# Fitting a helical minibinder to pantothenate synthetase

This site on pantothenate synthetase from Acidithiobacillus ferrooxidans posed a problem of mixed chemistry. Leucine, isoleucine, methionine and proline offered nonpolar surface, while arginines, a glutamine and loop backbone called for polar partners. A binder had to cover the former without leaving the latter buried and unpaired.

Target sequence: MAIFKDIAGLRQWRQSLHGTLALVPTMGNLHEGHLALVRLAANRAEHVLVSIYVNPLQFGPGEDFANYPRTLDQDLQRLHEAGCQTVFTPDDGLMYPRGRQDISIVMPPRSLSKVLCGASRPGHFAGVCTVLSKLLHMVAPEILILGEKDYQQLRIVQQMVADLNLNVQVLPGPLQREADGLAYSSRNIYLNLAERQVAPLLAETLFDLARRSTNDAAVSDLAATGWERLERAGFLPEYLELRDAQTLQSLALPQPGARWFAAARLGQIRLIDNVIIS

Starting 94-residue binder: MEEVIEAIRKAGEIGDNPLIAEGLIDDYENNDDESLSDDQKMVKLLRKAVKTFKKQQKAVKNDPEKAKEYKKLLKKLKKIFKKLKKKTGDDSDD

The two are predicted to dock like this:
Amino acid sequence: MAIFKDIAGLRQWRQSLHGTLALVPTMGNLHEGHLALVRLAANRAEHVLVSIYVNPLQFGPGEDFANYPRTLDQDLQRLHEAGCQTVFTPDDGLMYPRGRQDISIVMPPRSLSKVLCGASRPGHFAGVCTVLSKLLHMVAPEILILGEKDYQQLRIVQQMVADLNLNVQVLPGPLQREADGLAYSSRNIYLNLAERQVAPLLAETLFDLARRSTNDAAVSDLAATGWERLERAGFLPEYLELRDAQTLQSLALPQPGARWFAAARLGQIRLIDNVIIS
Amino acid sequence: MEEVIEAIRKAGEIGDNPLIAEGLIDDYENNDDESLSDDQKMVKLLRKAVKTFKKQQKAVKNDPEKAKEYKKLLKKLKKIFKKLKKKTGDDSDD
């Protein structure tokens, strides 16, 4: 396993490669959802690079940046066991050598970024676009793998890549779930036992709403029903919305291919999920 | 109006993530909701900024120089927010 900790070594390795390269960007604390993306990358490219970096520019005040789980040795072992042979582990000094106060930034498309998570997390998607643009220029992959768990992020990055004419294919990885339906997340480990028993109801609610999303069902009525169900279970919902999968515009009536989006707090943990409707 | 934008940027410069301020300002400057007046759009910005920077104030309280300047900026934003809420008839809680 090769571990790159500087740009010069990474670029020298990249220049020596023959064949296609897929990048799987992560913030570490790897779980089965990340390993599924690595396996997808290995099926679609001759070479796979995983990056591990907790980006300070995508965390807001009162968010868990300082407490975000950092398990590099365990992450490297899981990647080794999954057959990944190359990892990029930059630190803040490498990523932001002049600090973060006066740097060039990449802003997301406004219509995609000001809704859902972006409504309550100012600057978040600018931080995402900025770090991914840096990684794409450092690595120069043919394929960028992003999971559908963070669907809004996926859409924003797809449009950023198109708008900036970046020579990379953004390949979505299907959302991965624990046996009880709870979406994999690095933060799931912080749910206490009682919370962990309740957490799968987020996904169950979304799947139920998806089944009920017939062409003449009022989205506002469905959302109200799902919201109440989450509250009774002990969640503090932030949003529960049906939106167009490409534009993320609100829908009054279901349309094939639309997606239900949810964010809700359970105890101190914010959980997100999304489910496509047929 | 310009004094609000300047205060928000300065508050962002004091914090650890300057993109927070830029995100808030970008949302305001590109708000195309024609049902809202300019003052109503500014109230929306100020509500988000005050809420966001109250959280950030807690994060910088262990640096006396940052905490002092930050307190001054947040007080200025809150004062303008209160005045503009009254001007627009917005009685909603922040």

All structures and outcomes here were computed, by predicting each complex and evaluating its interface, and none was measured. Each step made one or more replacements in the incumbent, the best design up to that point. Replacements always refer to the binder.

## Polar side chains around the interface

Given N17Y+N30D, the binder was predicted to bind worse than the starting design. Binder N17, in the loop before helix 2, had hydrogen-bonded to the backbone of target L57 and F59, while binder N30 had rested against target R110. The variant could not be placed reliably. Losing a compact amide suited to backbone pairing was a plausible cause, but the replacements were not tested separately.

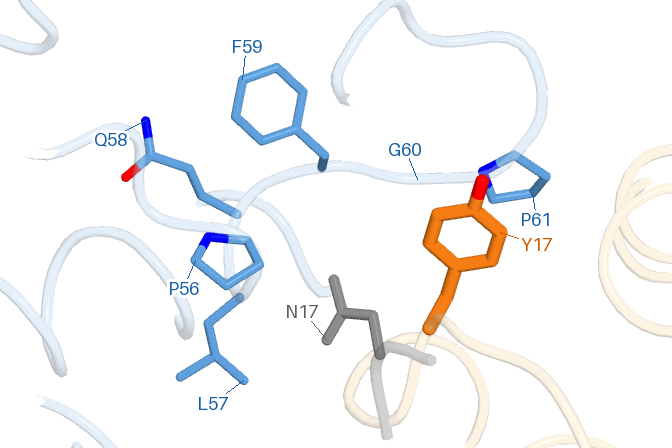
N17Y beside target residues P56 to P61, with the old side chain gray, the new one orange and the target's residues blue. These views use one predicted model apiece and draw its polar contacts as dashes; a bond that most other predictions lack is treated as absent in the text.

With E13R+T52R in place, predicted binding was weaker than for the incumbent. Binder E13 in helix 1 had only grazed target Q101, whereas binder T52 in helix 3 had lain against target P61. No dependable arrangement emerged. A long, charged arginine may have fitted poorly where threonine met proline, although either replacement could have been responsible.

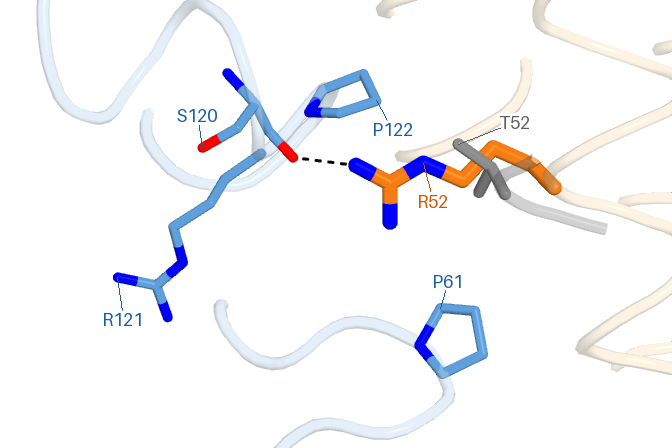
T52R with target P61, S120, R121 and P122.

The D26L+D27P variant seemed, in the prediction, to bind less strongly than the incumbent. In binder helix 2, D26 had touched target M107 and formed a salt bridge with target R110, while D27 had just reached target K114. The variant's position was uncertain. Leucine cannot form that salt bridge and proline tends to break helices, so both were suspects. The starting design remained the incumbent.

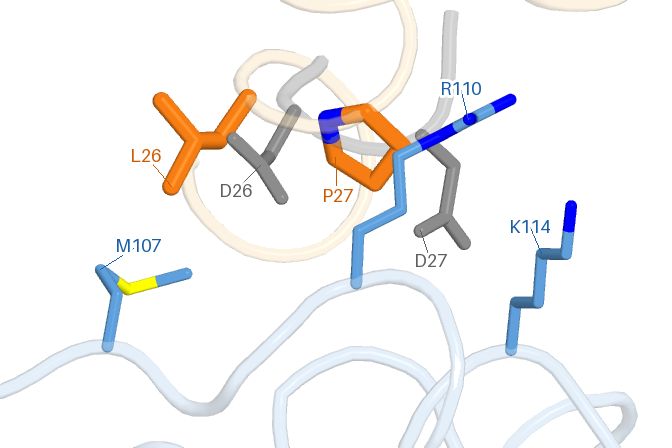
D26L+D27P with target M107, R110 and K114.

## Helix 1 and the middle of helix 2

The E13K+G23A variant was compared with the incumbent, and its computed binding was judged better. Binder position 13 made only glancing contact with target Q101, whichever charge it carried. In helix 2, binder G23 had scarcely met target G123, but alanine settled against target P122. The added methyl group may have supplied nonpolar contact and steadied the helix, though this step did not isolate it. Both replacements were carried forward.

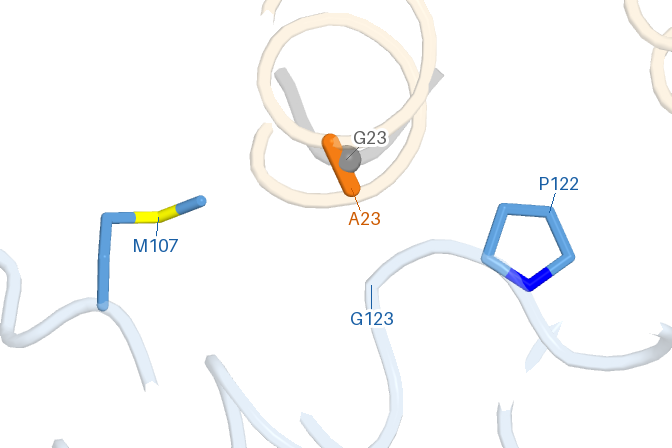
G23A with target M107, P122 and G123.

Given G12A, the binder was expected to bind better than the incumbent. The glycine in helix 1 had brushed target Q101, and the alanine made no lasting target contact. The gains appeared elsewhere: binder K13 leaned on target Q101, binder K48 hydrogen-bonded to the backbone of target A119, and binder T52 reached target P122. Alanine favors helices more than glycine does, so it may have helped position other residues. G12A was kept.

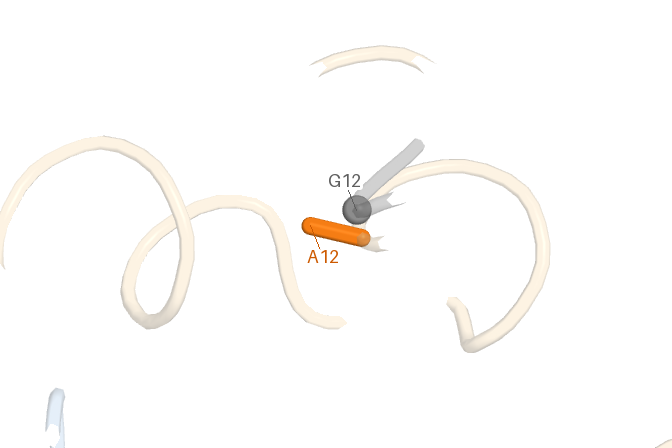
G12A, with no target residue near enough to be drawn.

## Nonpolar contacts at target P61 and L57

With K55L in place, modelled binding was about the same as for the incumbent. Both side chains lay against target P61 from helix 3, suggesting that the hydrocarbon stem of lysine already offered what leucine could. The hydrogen bond from binder K48 to target A119 disappeared without evident cost. K55L was not adopted.

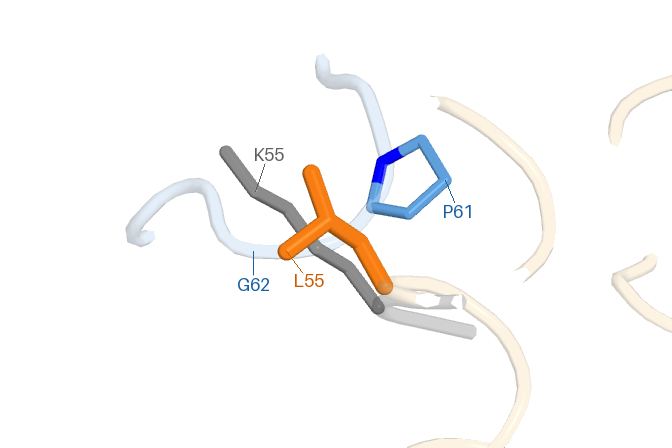
K55L with target P61 and G62.

The L19M variant appeared, as modelled, to bind less strongly than the incumbent. Binder L19 in helix 2 had nestled among target L57, I105 and A126. Methionine kept those partners and added target G123 and T130, but binder N17 lost both its packing against target L57 and its hydrogen bond to that residue's backbone. The longer side chain may have bought extra contact by displacing a more valuable interaction. Leucine stayed.

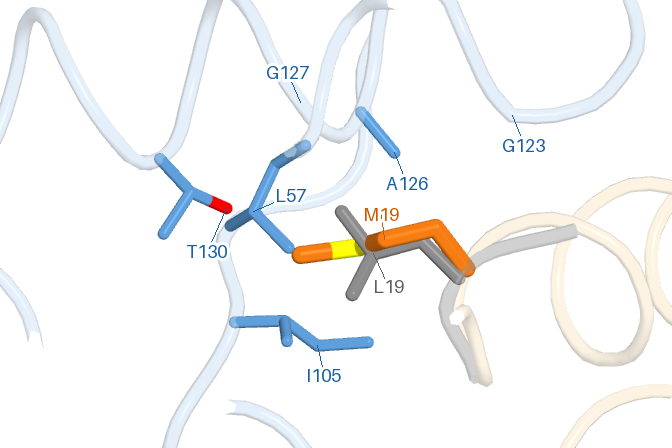
L19M with target L57, I105, G123, A126, G127 and T130.

When L19K was weighed against the incumbent, its predicted binding was judged far worse. Where leucine had fitted against target L57, I105 and A126, lysine yielded no trustworthy complex. Burying a charge in that nonpolar patch would probably have meant shedding water with little in return. The replacement was discarded.

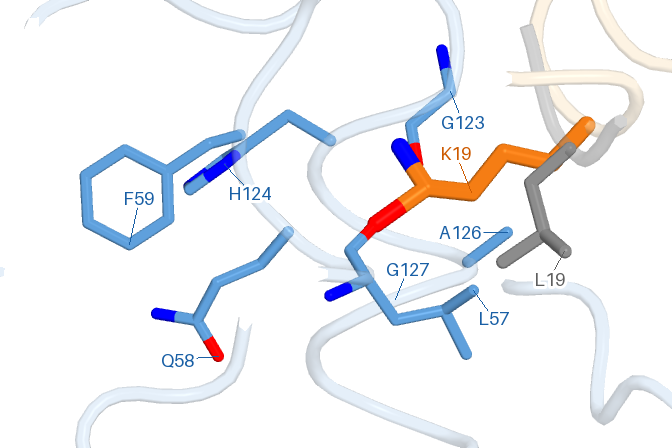
L19K with nearby target residues, including L57, F59, G123 and A126.

## Target R100 and the binder's supporting structure

Given D16W, the binder was predicted to bind far worse. In the incumbent, loop residue D16 had formed a salt bridge and a backbone hydrogen bond with target R100, plus a hydrogen bond to target Q101. Tryptophan traded these for packing against target P56, F65 and R100. Binder K13 also lost its packing with target Q101, as did binder T52 with target P122. Aromatic surface apparently could not substitute for matched polar partners, and D16 was retained.

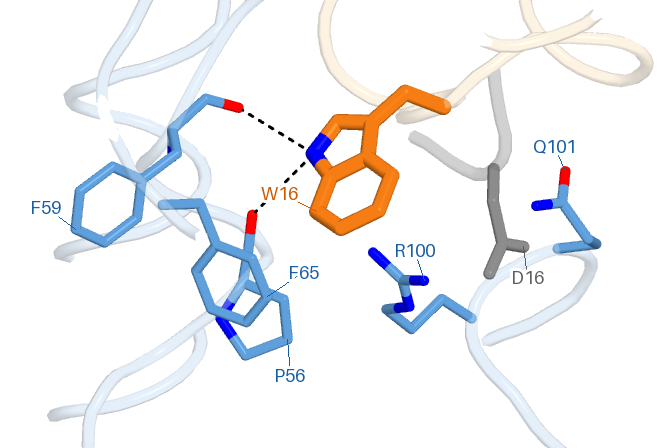
D16W with target P56, F59, F65, R100 and Q101.

With Y70N in place, computed binding was far stronger than for the incumbent. Neither tyrosine nor asparagine at this helix 4 position made sustained contact with the target. Binder D16 gained packing against target R100, while binder K48 lost its hydrogen bond to target A119 and binder T52 its contact with target P122. These shifts did not explain so large a gain. Y70N joined the incumbent.

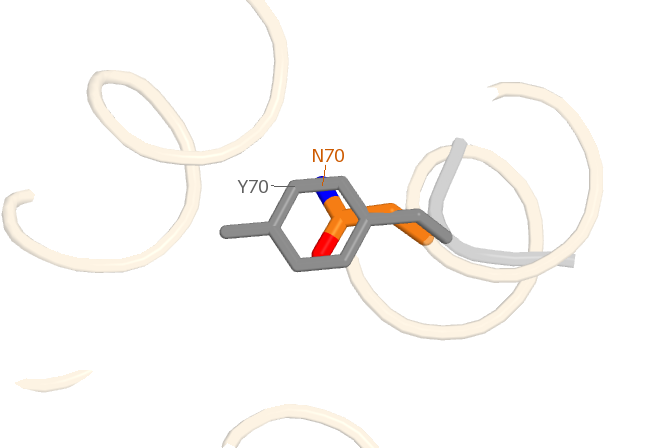
Y70N, with no target residue close enough to be shown.

## Along helices 2 and 3

The K13E+E22I variant seemed, by prediction, to bind about as strongly as the incumbent. Binder position 13 kept its packing and backbone hydrogen bond with target Q101, neither of which demands a particular charge. In helix 2, binder E22 had touched target I105, and isoleucine also reached target M107. However, packing was lost between binder D26 and target M107, and between binder D16 and target R100. Gains and losses may have cancelled, and neither replacement was kept.

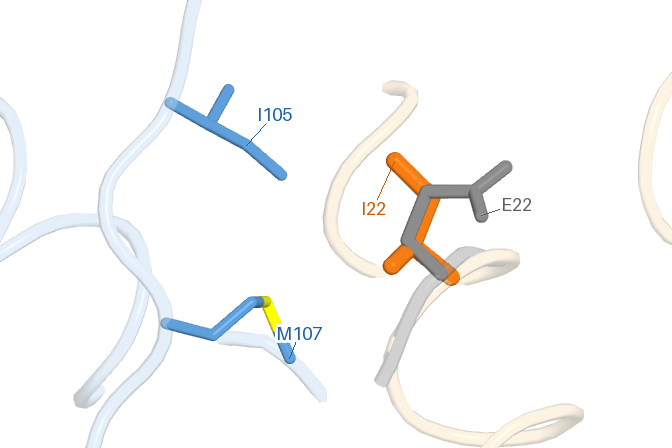
E22I with target I105 and M107.

K55L was assessed again, now in the incumbent carrying Y70N, and its predicted binding was judged equivalent. Leucine took over lysine's contact with target P61, again suggesting that either hydrocarbon surface sufficed. Lysine remained.

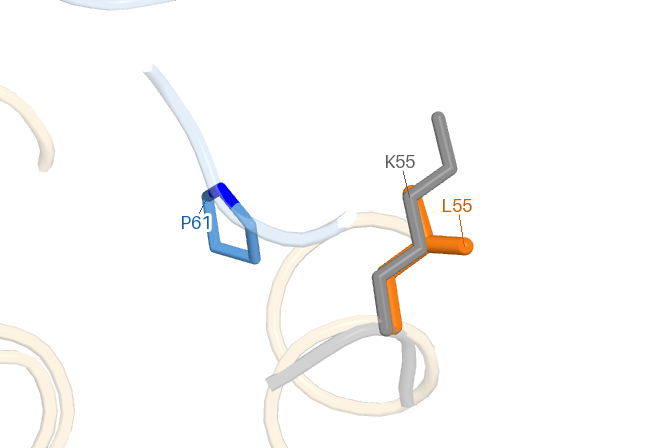
K55L with target P61.

Given D27F, the binder was expected to bind worse. The aspartate had skimmed target K114, whereas phenylalanine found no stable partner, although binder K48 regained its hydrogen bond to target A119. The replacement may have removed a weak charge attraction and left a nonpolar ring exposed. It was set aside.

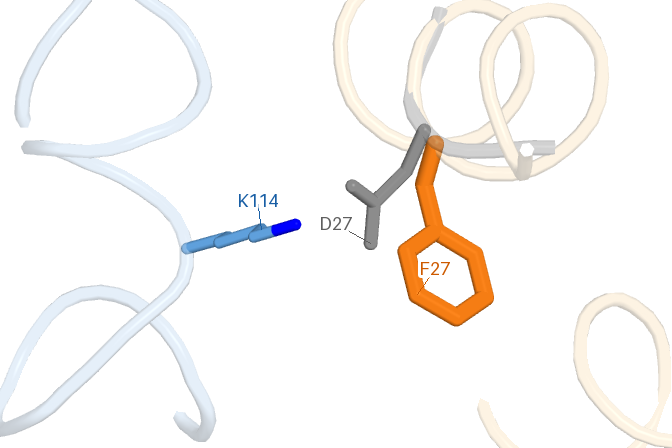
D27F with target K114.

With T52F in place, modelled binding was far weaker than for the incumbent. Threonine had met target P61, and phenylalanine spanned both target P61 and P122, but binder I20 lost its own contact with target P61. The ring may have crowded the interface, a reading also compatible with the earlier step containing T52R. Threonine stayed.

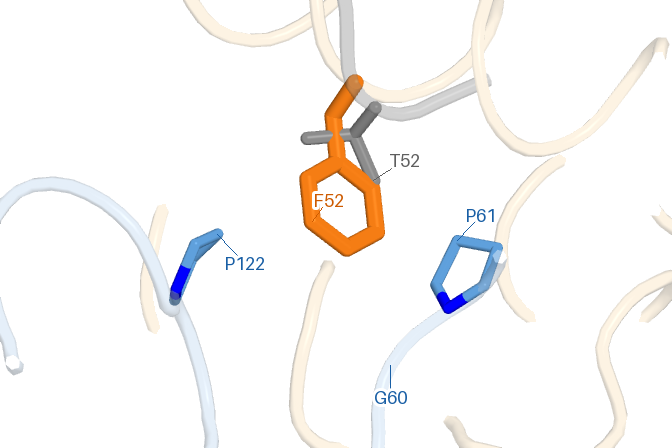
T52F with target G60, P61 and P122.

The N31D variant appeared, in the computation, to bind about as strongly as the incumbent. In the loop after binder helix 2, neither side chain held a contact with the target, so the added charge presumably had little to act on. N31D was not carried forward.

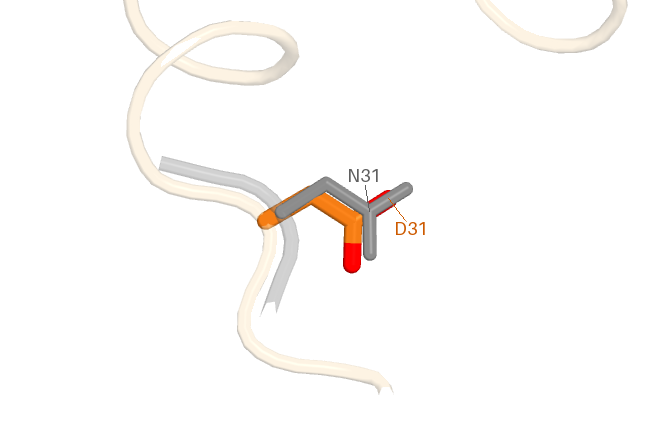
N31D, with no target residue near enough to appear.

## The whole interface

The best design overall was G12A+E13K+G23A+Y70N, predicted to bind far better than the start, with a confidently modelled interface.

Final sequence: MEEVIEAIRKAAKIGDNPLIAEALIDDYENNDDESLSDDQKMVKLLRKAVKTFKKQQKAVKNDPEKAKENKKLLKKLKKIFKKLKKKTGDDSDD

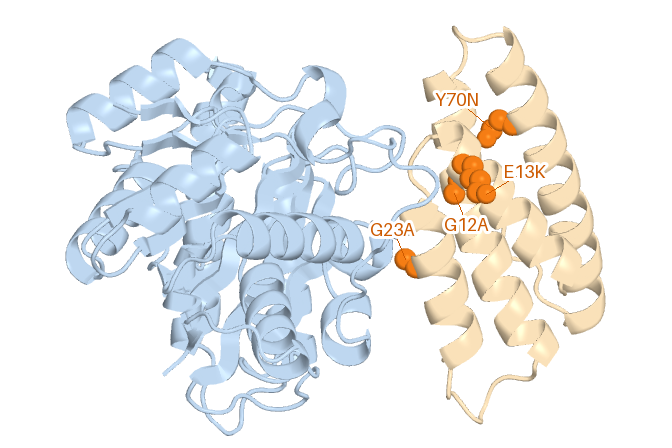
The final complex, with the target pale blue, the binder pale orange and the side chains that differ from the start as orange spheres.

The predictions favored a binder whose polar loop led into a nonpolar helix face. In the loop, aspartate at 16 paired with target R100 and Q101, and asparagine at 17 with the backbone of target L57 and F59. Binder P18 lay against target R100 and Q101, leucine at 19 fitted among target L57, I105 and A126, and binder I20 and L24 together covered target P61 and P122. Binder D26 supplied an acid for target R110, while binder T52, K55 and Q56 flanked target P61, with leucine serving equally at 55.

Around these contacts, the predictions favored alanine at binder position 12, asparagine at 70 for reasons that remained unclear, and alanine at 23 as introduced with lysine at 13. They disfavored lysine or methionine at 19, aromatic rings in place of the acids at 16 and 27, and bulk at 52. Reaching more of the target brought no predicted benefit at 16, 19 or 52, where it came at the cost of existing interactions.